Engineer: The site on macrophage migration inhibitory factor sets aromatic rings beside positively charged lysines, so a binder has to cover oily surface while accommodating charge. The starting point is a 94-residue minibinder.

Target: MPMFIVNTNVPRASVPEGFLSELTQQLAQATGKPAQYIAVHVVPDQLMTFSGTSDPCALCSLHSIGKIGGAQNRNYSKLLCGLLSDRLHISPDRVYINYYDMNAANVGWNGSTFA

Starting binder: SYYQGYDGNHTEEDYEKFDRMAERFRRHINYGVELLEQYKNTSSRRKKRRIARKLRKLVRKLRRMLRPYEGFNGQYDLQVDLKMLATHVNNAVN

Predicted starting complex, target first:
């Protein structure tokens, strides 16, 4: 069920082929969830500032039912900032990632909730 | 440990047992996902029937593995994975 979203001012042409698949595989390894249960959404070309400038940046969210916590989130931040730096050339200090531990009743799937 | 804390209803030993079960459960979920991909990718009716029997048996086993841990704080993570696997199995083999 993990859902990862990246909003960035990086141009679409700068997003490498296979970036979504790489994010999916890395998140599967980090969460222990099957890759088939992970959704990833990259939104390039966005009008954004970070610290008052338009240099490359990203605003991200990771929603999951479980697998969210202090030590796990630090590992996710290291992993995800590394990927954003290596693939999109976004400095880690220009990335915010929000982590959401979802109640199963508040996540819809297949015409119902996970409750 | 996969989950933190003592909730007053269960001992530290009970949560250690839960953590070991959760590791096995996760491996079984991943195996089930792989079997389902094999089911979808084969044209052989005999192989599909064999895989379908394995998948139904696996889903029943996973339900039995969770039953003793009803009410554990961390079990909902595993229930989500089981619900997704069971739904996909049902849709594919029925």

Analyst: Every structure and effect here is predicted, and none comes from a binding measurement. The binder's first helix lies along target residues G32, P34 and Q36. Its third helix meets the target's lysines, K33 and K67, and its aromatics, Y37, W109 and F114.

Engineer: In that third helix, L85 hydrogen-bonds through its backbone to target Y37, and H88 rests on target W109. What do L85Q and H88R together do to affinity?

Analyst: They are predicted to reduce it, so the starting design remains the current lead. The variant has no reliable placement on the target. Long polar side chains may suit this aromatic patch poorly, but neither substitution can be blamed alone.

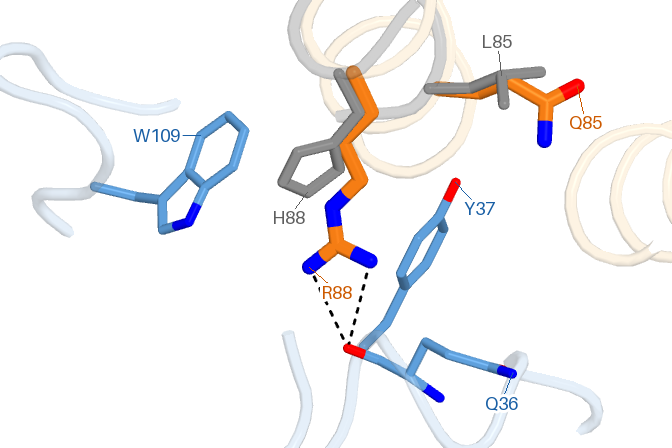
L85Q and H88R near target Q36, Y37 and W109, with old side chains gray, new ones orange and target residues blue. Throughout, dashed lines are the polar contacts of just the one model drawn; the text counts only contacts that most of the models share.

Engineer: Binder D77 touches target K67 and makes a salt bridge and a backbone hydrogen bond to target K33. What does D77E do to the binder's affinity?

Analyst: Predicted affinity holds steady, and D77 stays. The longer glutamate keeps the backbone bond, touches target G66 and moves its salt bridge to K67, apparently an even trade.

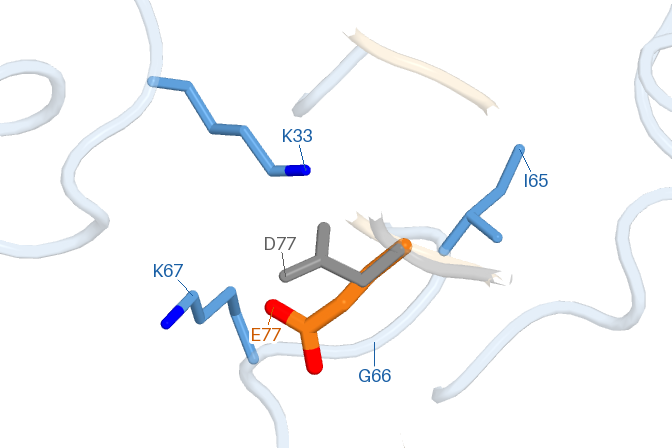
D77E with target K33, I65, G66 and K67.

Engineer: Binder Y76 has no consistent contact with the target. What does Y76E do to the strength of the complex?

Analyst: Nothing notable in the prediction, so the current lead stands. The glutamate lies against target I65 and A104, without evident benefit in this variant.

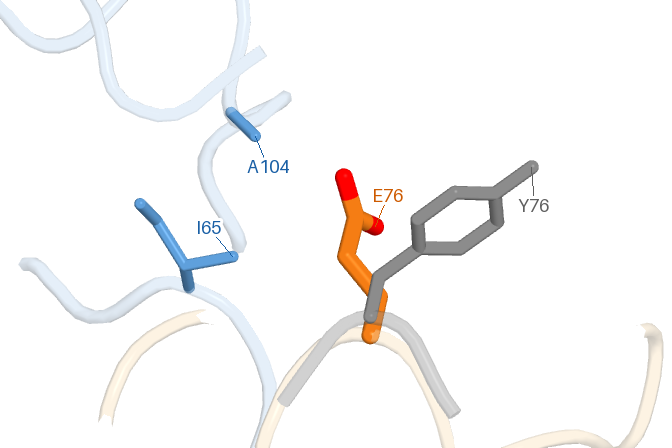
Y76E beside target I65 and A104.

Engineer: Binder I29 sits on target P34, while binder D81 leans on target K33 and pairs with its charge. How do I29M and D81N affect affinity?

Analyst: They reduce predicted affinity sharply, and both are dropped. No dependable bound arrangement emerges. Asparagine cannot form the salt bridge, and methionine is more flexible than isoleucine, so either could contribute.

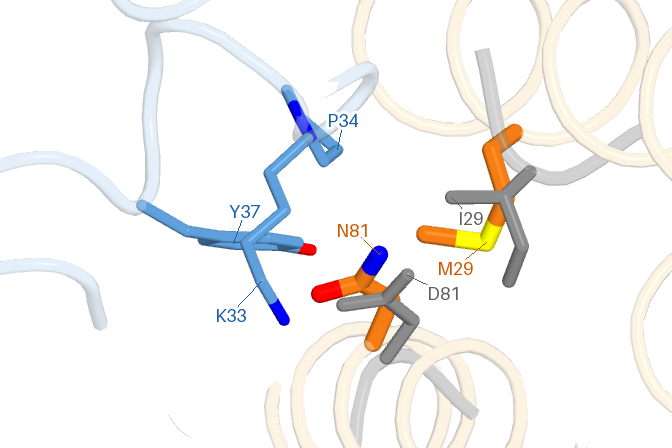
I29M and D81N with target K33, P34 and Y37.

Engineer: Along the first helix from I29 and its contact with target P34, binder E37 just grazes target Q36. What do I29L and E37D do to the binder's affinity?

Analyst: Nothing meaningful is predicted, and neither is kept. Leucine still covers P34, which suggests a similar hydrocarbon can serve there. The aspartate has no lasting contact, and binder R26 comes near the like charge of target K33.

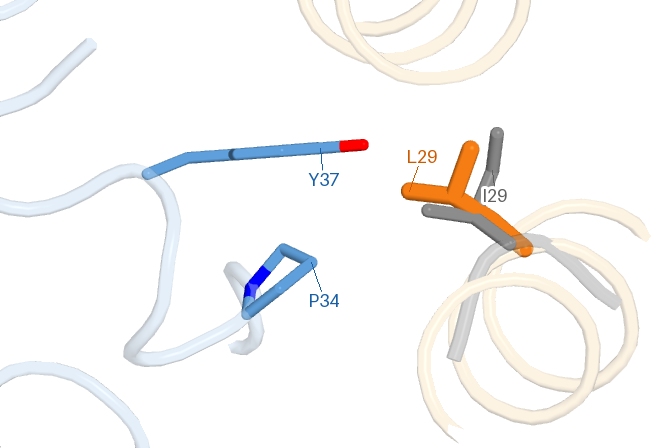
I29L beside target P34 and Y37.

Engineer: Binder M84 nestles among target Y37, W109 and F114. What does M84W do to the strength of the complex?

Analyst: It weakens the modelled complex, so methionine stays. The binder's position becomes uncertain. A flexible chain can probably fit among those rings where a large, rigid indole cannot.

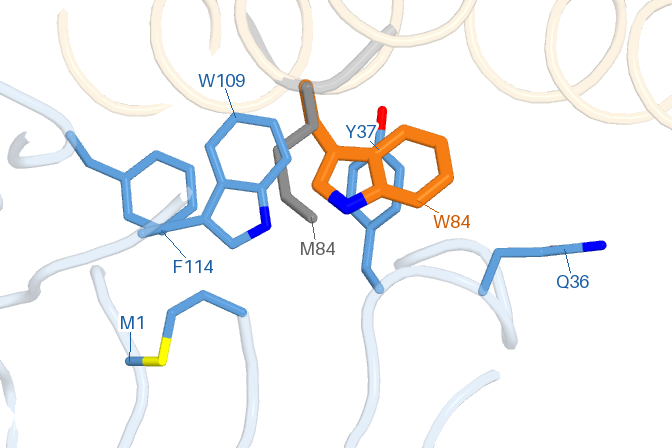
M84W with target M1, Q36, Y37, W109 and F114.

Engineer: Binder D77 pairs with target K33, and binder H88 contacts target W109. What does combining D77E with H88F do to affinity?

Analyst: It raises predicted affinity, and this variant becomes the current lead. E77 forms salt bridges with both target K33 and K67, while F88 touches target Y37 as well as W109. Y37 also gains a contact from binder I29 and a backbone hydrogen bond from binder D81. Since D77E alone changes little, the gain probably depends on phenylalanine suiting the aromatic patch, whether by itself or together with the glutamate.

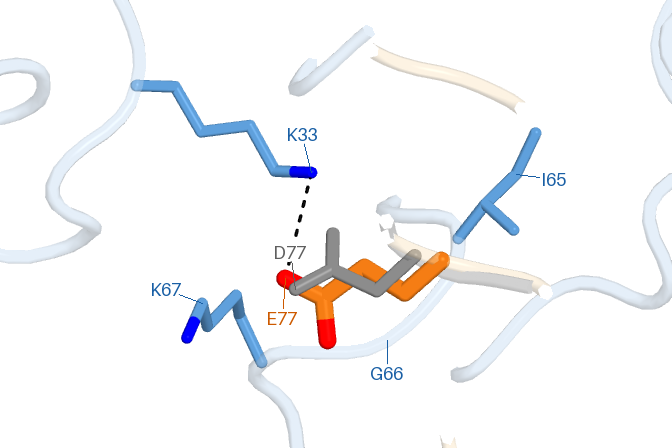
D77E among target K33, I65, G66 and K67.

Engineer: In this lead, binder Y76 touches target I65. What does Y76E do to the binder's affinity now?

Analyst: It raises it greatly in the prediction and is carried forward. E76 lies against target A104, while binder R26 contacts target G32 and is no longer near target K67. Less repulsion there may help, though E76 itself makes no salt bridge. The same substitution does little in the starting design, so its value appears to depend on E77, F88 or both.

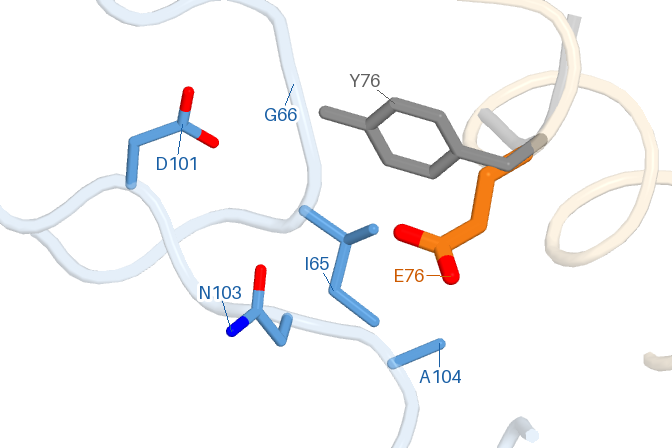
Y76E with target I65, G66, D101, N103 and A104.

Engineer: Binder V33, in the first helix, fits against target P34, Q36 and Y37. What does V33Y do to the strength of the complex?

Analyst: It is predicted to weaken it severely, so valine stays. Tyrosine keeps those neighbors and adds a hydrogen bond to Y37. However, binder I29 leaves Y37, binder E77 leaves target G66, and binder N30 loses its hydrogen bond to the backbone of target G32. The large ring seems to displace the surrounding interface.

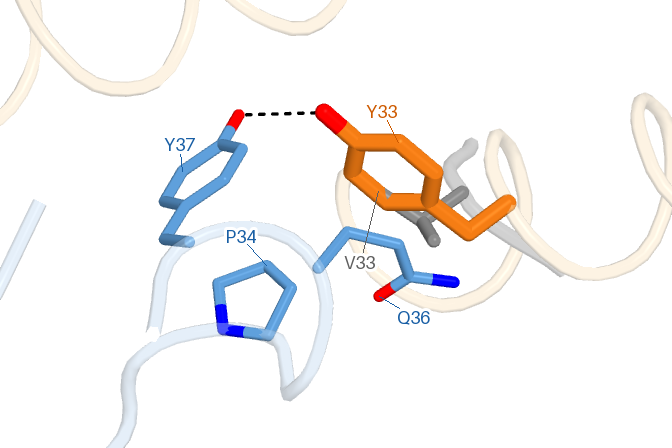
V33Y against target P34, Q36 and Y37.

Engineer: Binder D81 has a salt bridge to target K33, and both touches target Y37 and bonds to it through the backbone. What does D81L do to affinity?

Analyst: It reduces computed affinity and is set aside. Leucine touches both residues and keeps the backbone bond, but cannot pair with the lysine's charge. The binder also loses its N30 bond to target G32 and its E77 bridge to target K67, which binder R26 approaches again. Hydrophobic contact seems a poor replacement for the charge.

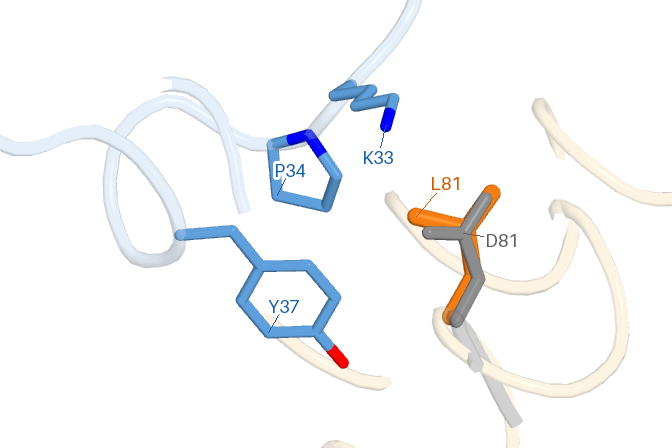
D81L with target K33, P34 and Y37.

Engineer: Binder N30 bonds to target G32 and touches P34, while binder M84 sits among the three aromatics. What do N30R and M84P do to the binder's affinity?

Analyst: They lower predicted affinity steeply, and the current lead stands. The variant cannot be placed with confidence. Proline may disrupt the third helix and arginine may crowd the target's loop, but their effects are not separated.

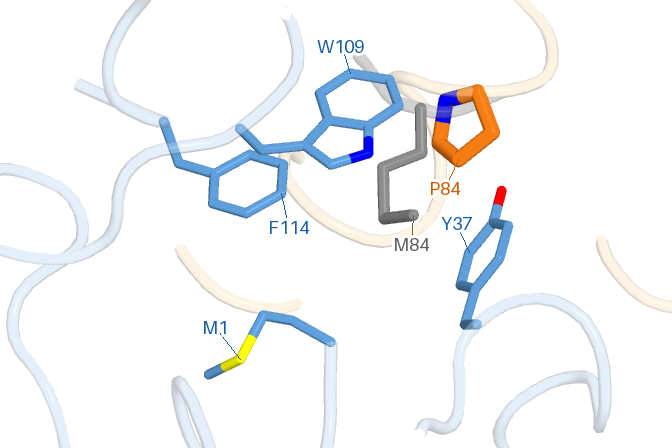
M84P, with the variant laid onto the earlier design's pose, near target M1, Y37, W109 and F114.

Engineer: Returning to binder D81, beside target K33 and Y37, what does D81N alone do to the strength of the complex?

Analyst: It weakens the predicted complex, so aspartate remains. Asparagine preserves both interactions with Y37 and loses the salt bridge. Because the two side chains are nearly the same size, this points to the negative charge as what matters.

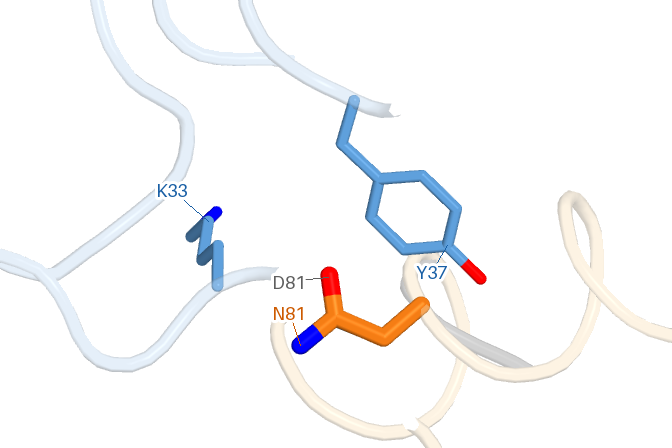
D81N beside target K33 and Y37.

Engineer: At binder V33, against target P34, Q36 and Y37, what does V33H do to affinity?

Analyst: It is expected to reduce it and is not kept. Histidine holds those contacts and hydrogen-bonds to Y37, and binder D81 gains contact with target K33. Yet binder N30 again loses its bond to target G32, so even a smaller ring may be too bulky.

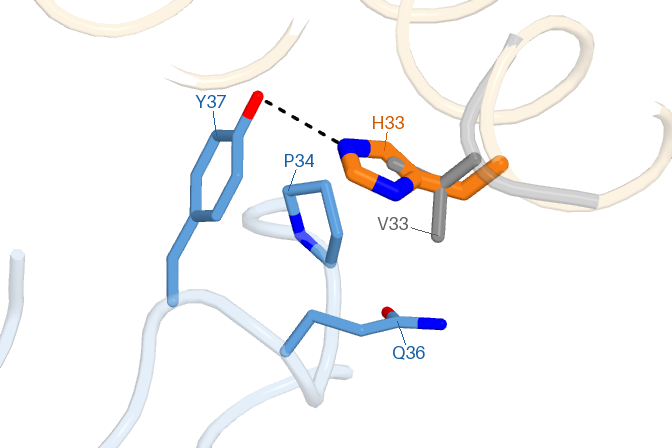
V33H against target P34, Q36 and Y37.

Engineer: With the same valine and the same three neighbors, what does V33F do to the binder's affinity?

Analyst: It lowers it in the prediction, so V33 stays. Phenylalanine touches all three and binder D81 settles against target K33, but binder F88 leaves target W109 and the N30 bond disappears. All three rings cost that bond whatever their polarity, which suggests a problem of size or shape.

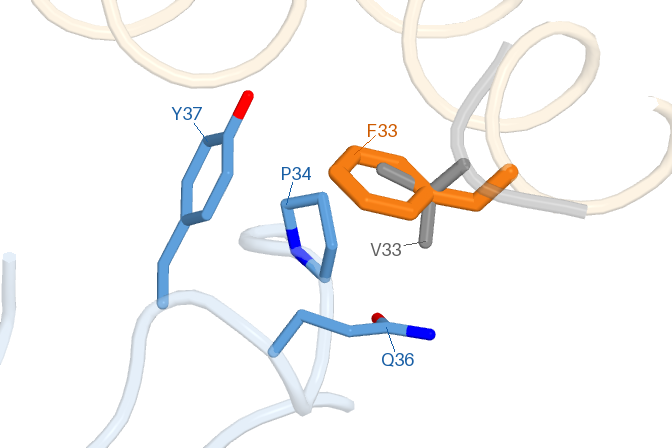
V33F against target P34, Q36 and Y37.

Engineer: Binder V80 contacts target I65 and F114. Binder K83 also lies on F114 and hydrogen-bonds to the target backbone at T113 and A115. What do V80L and K83Q do to affinity?

Analyst: They reduce predicted affinity greatly, and both are discarded. There is no trustworthy bound structure to inspect. Leucine might overfill the space, or glutamine might hold the target's tail less well than lysine does.

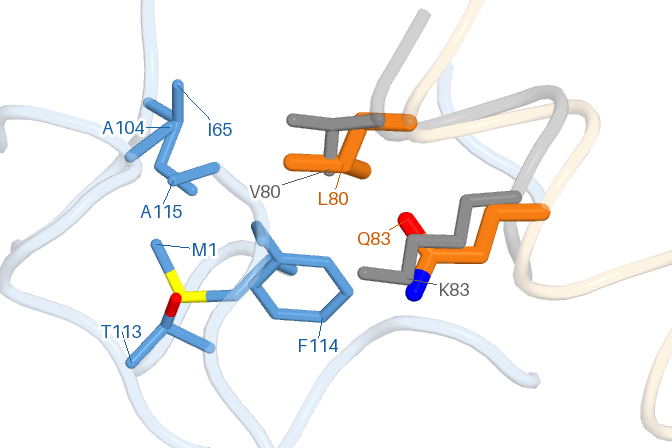
V80L and K83Q with target M1, I65, A104, T113, F114 and A115.

Engineer: Binder R26, in the first helix, rests against target G32. What does R26A do to the strength of the complex?

Analyst: It strengthens the modelled complex and joins the current lead. Alanine makes no persistent target contact, while binder D81 gains contact with target K33. Removing a positive charge near the target's lysines plausibly outweighs the lost touch on G32.

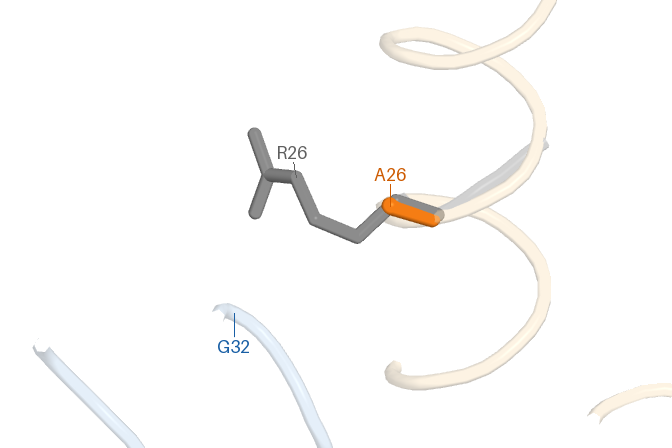
R26A near target G32.

Engineer: Binder N30 still bonds to the backbone of target G32 and touches P34. What does N30H do to affinity?

Analyst: It leaves predicted affinity about where it is, and N30 stays. Histidine makes both contacts, so it can probably fill the same role. Binder M84 picks up target M1, while binder V33 loses target Y37.

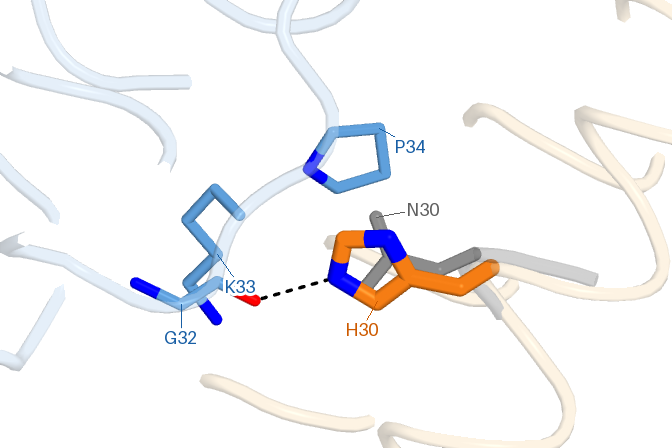
N30H with target G32, K33 and P34.

Engineer: Binder D81 now lies against both target K33 and Y37, with its salt bridge and backbone bond intact. What does D81N do to this binder's affinity?

Analyst: It lowers predicted affinity here too and is rejected. Asparagine retains Y37 but loses K33, and binder V33 slips off Y37. The charge pair appears to matter even with the binder's R26 gone.

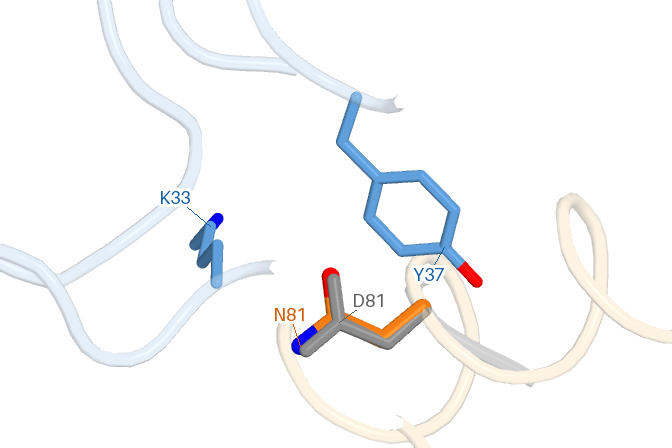
D81N with target K33 and Y37.

Engineer: Binder T87, in the third helix, touches target W109. What does T87S do to the strength of the complex?

Analyst: Nothing notable is predicted, so threonine stays. Serine still touches W109 and hydrogen-bonds to target N110. Binder K83 gains a bond to the backbone of target A115, while binder V33 loses target Y37. The new bonds may do little more than replace bonds to water.

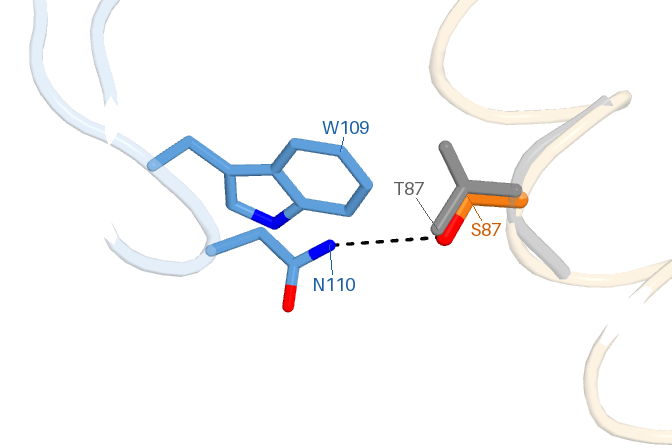
T87S beside target W109 and N110.

Engineer: Which design comes out best overall?

Analyst: The one carrying R26A, Y76E, D77E and H88F. It is predicted to bind far better than the starting design, and its interface is modelled with confidence.

Final binder: SYYQGYDGNHTEEDYEKFDRMAERFARHINYGVELLEQYKNTSSRRKKRRIARKLRKLVRKLRRMLRPYEGFNGQEELQVDLKMLATFVNNAVN

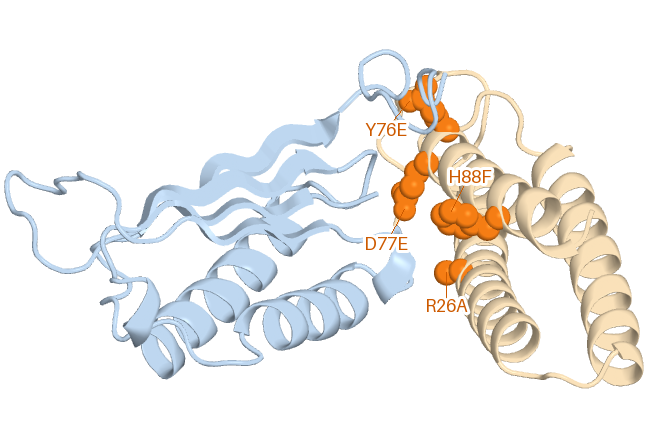
The whole final complex, with the target pale blue, the binder pale orange and the side chains that differ from the start as orange spheres.

Engineer: What does this target want from a binder?

Analyst: The predictions favor acids facing its lysines: binder E77 reaching target K33 and K67, and binder D81 paired with K33. Nearby, they favor alanine over arginine at binder position 26, and glutamate at 76 once E77 and F88 are present.

Across the target's aromatic patch, they favor fitted hydrophobic side chains: a compact V80, a flexible M84 and an aromatic F88, with binder K83 bonding to the target's tail. On the first helix, they favor a branched hydrocarbon at 29, a hydrogen-bond donor such as asparagine or histidine at 30, and a small valine at 33. Binder position 87 accepts threonine or serine.

They disfavor rings at binder position 33, tryptophan at 84 and a neutral side chain at 81. The pairs L85Q with H88R, N30R with M84P, and V80L with K83Q also fare poorly, though no single member is shown to be responsible. An added hydrogen bond is not expected to help when the side chain that makes it disturbs the fit around it.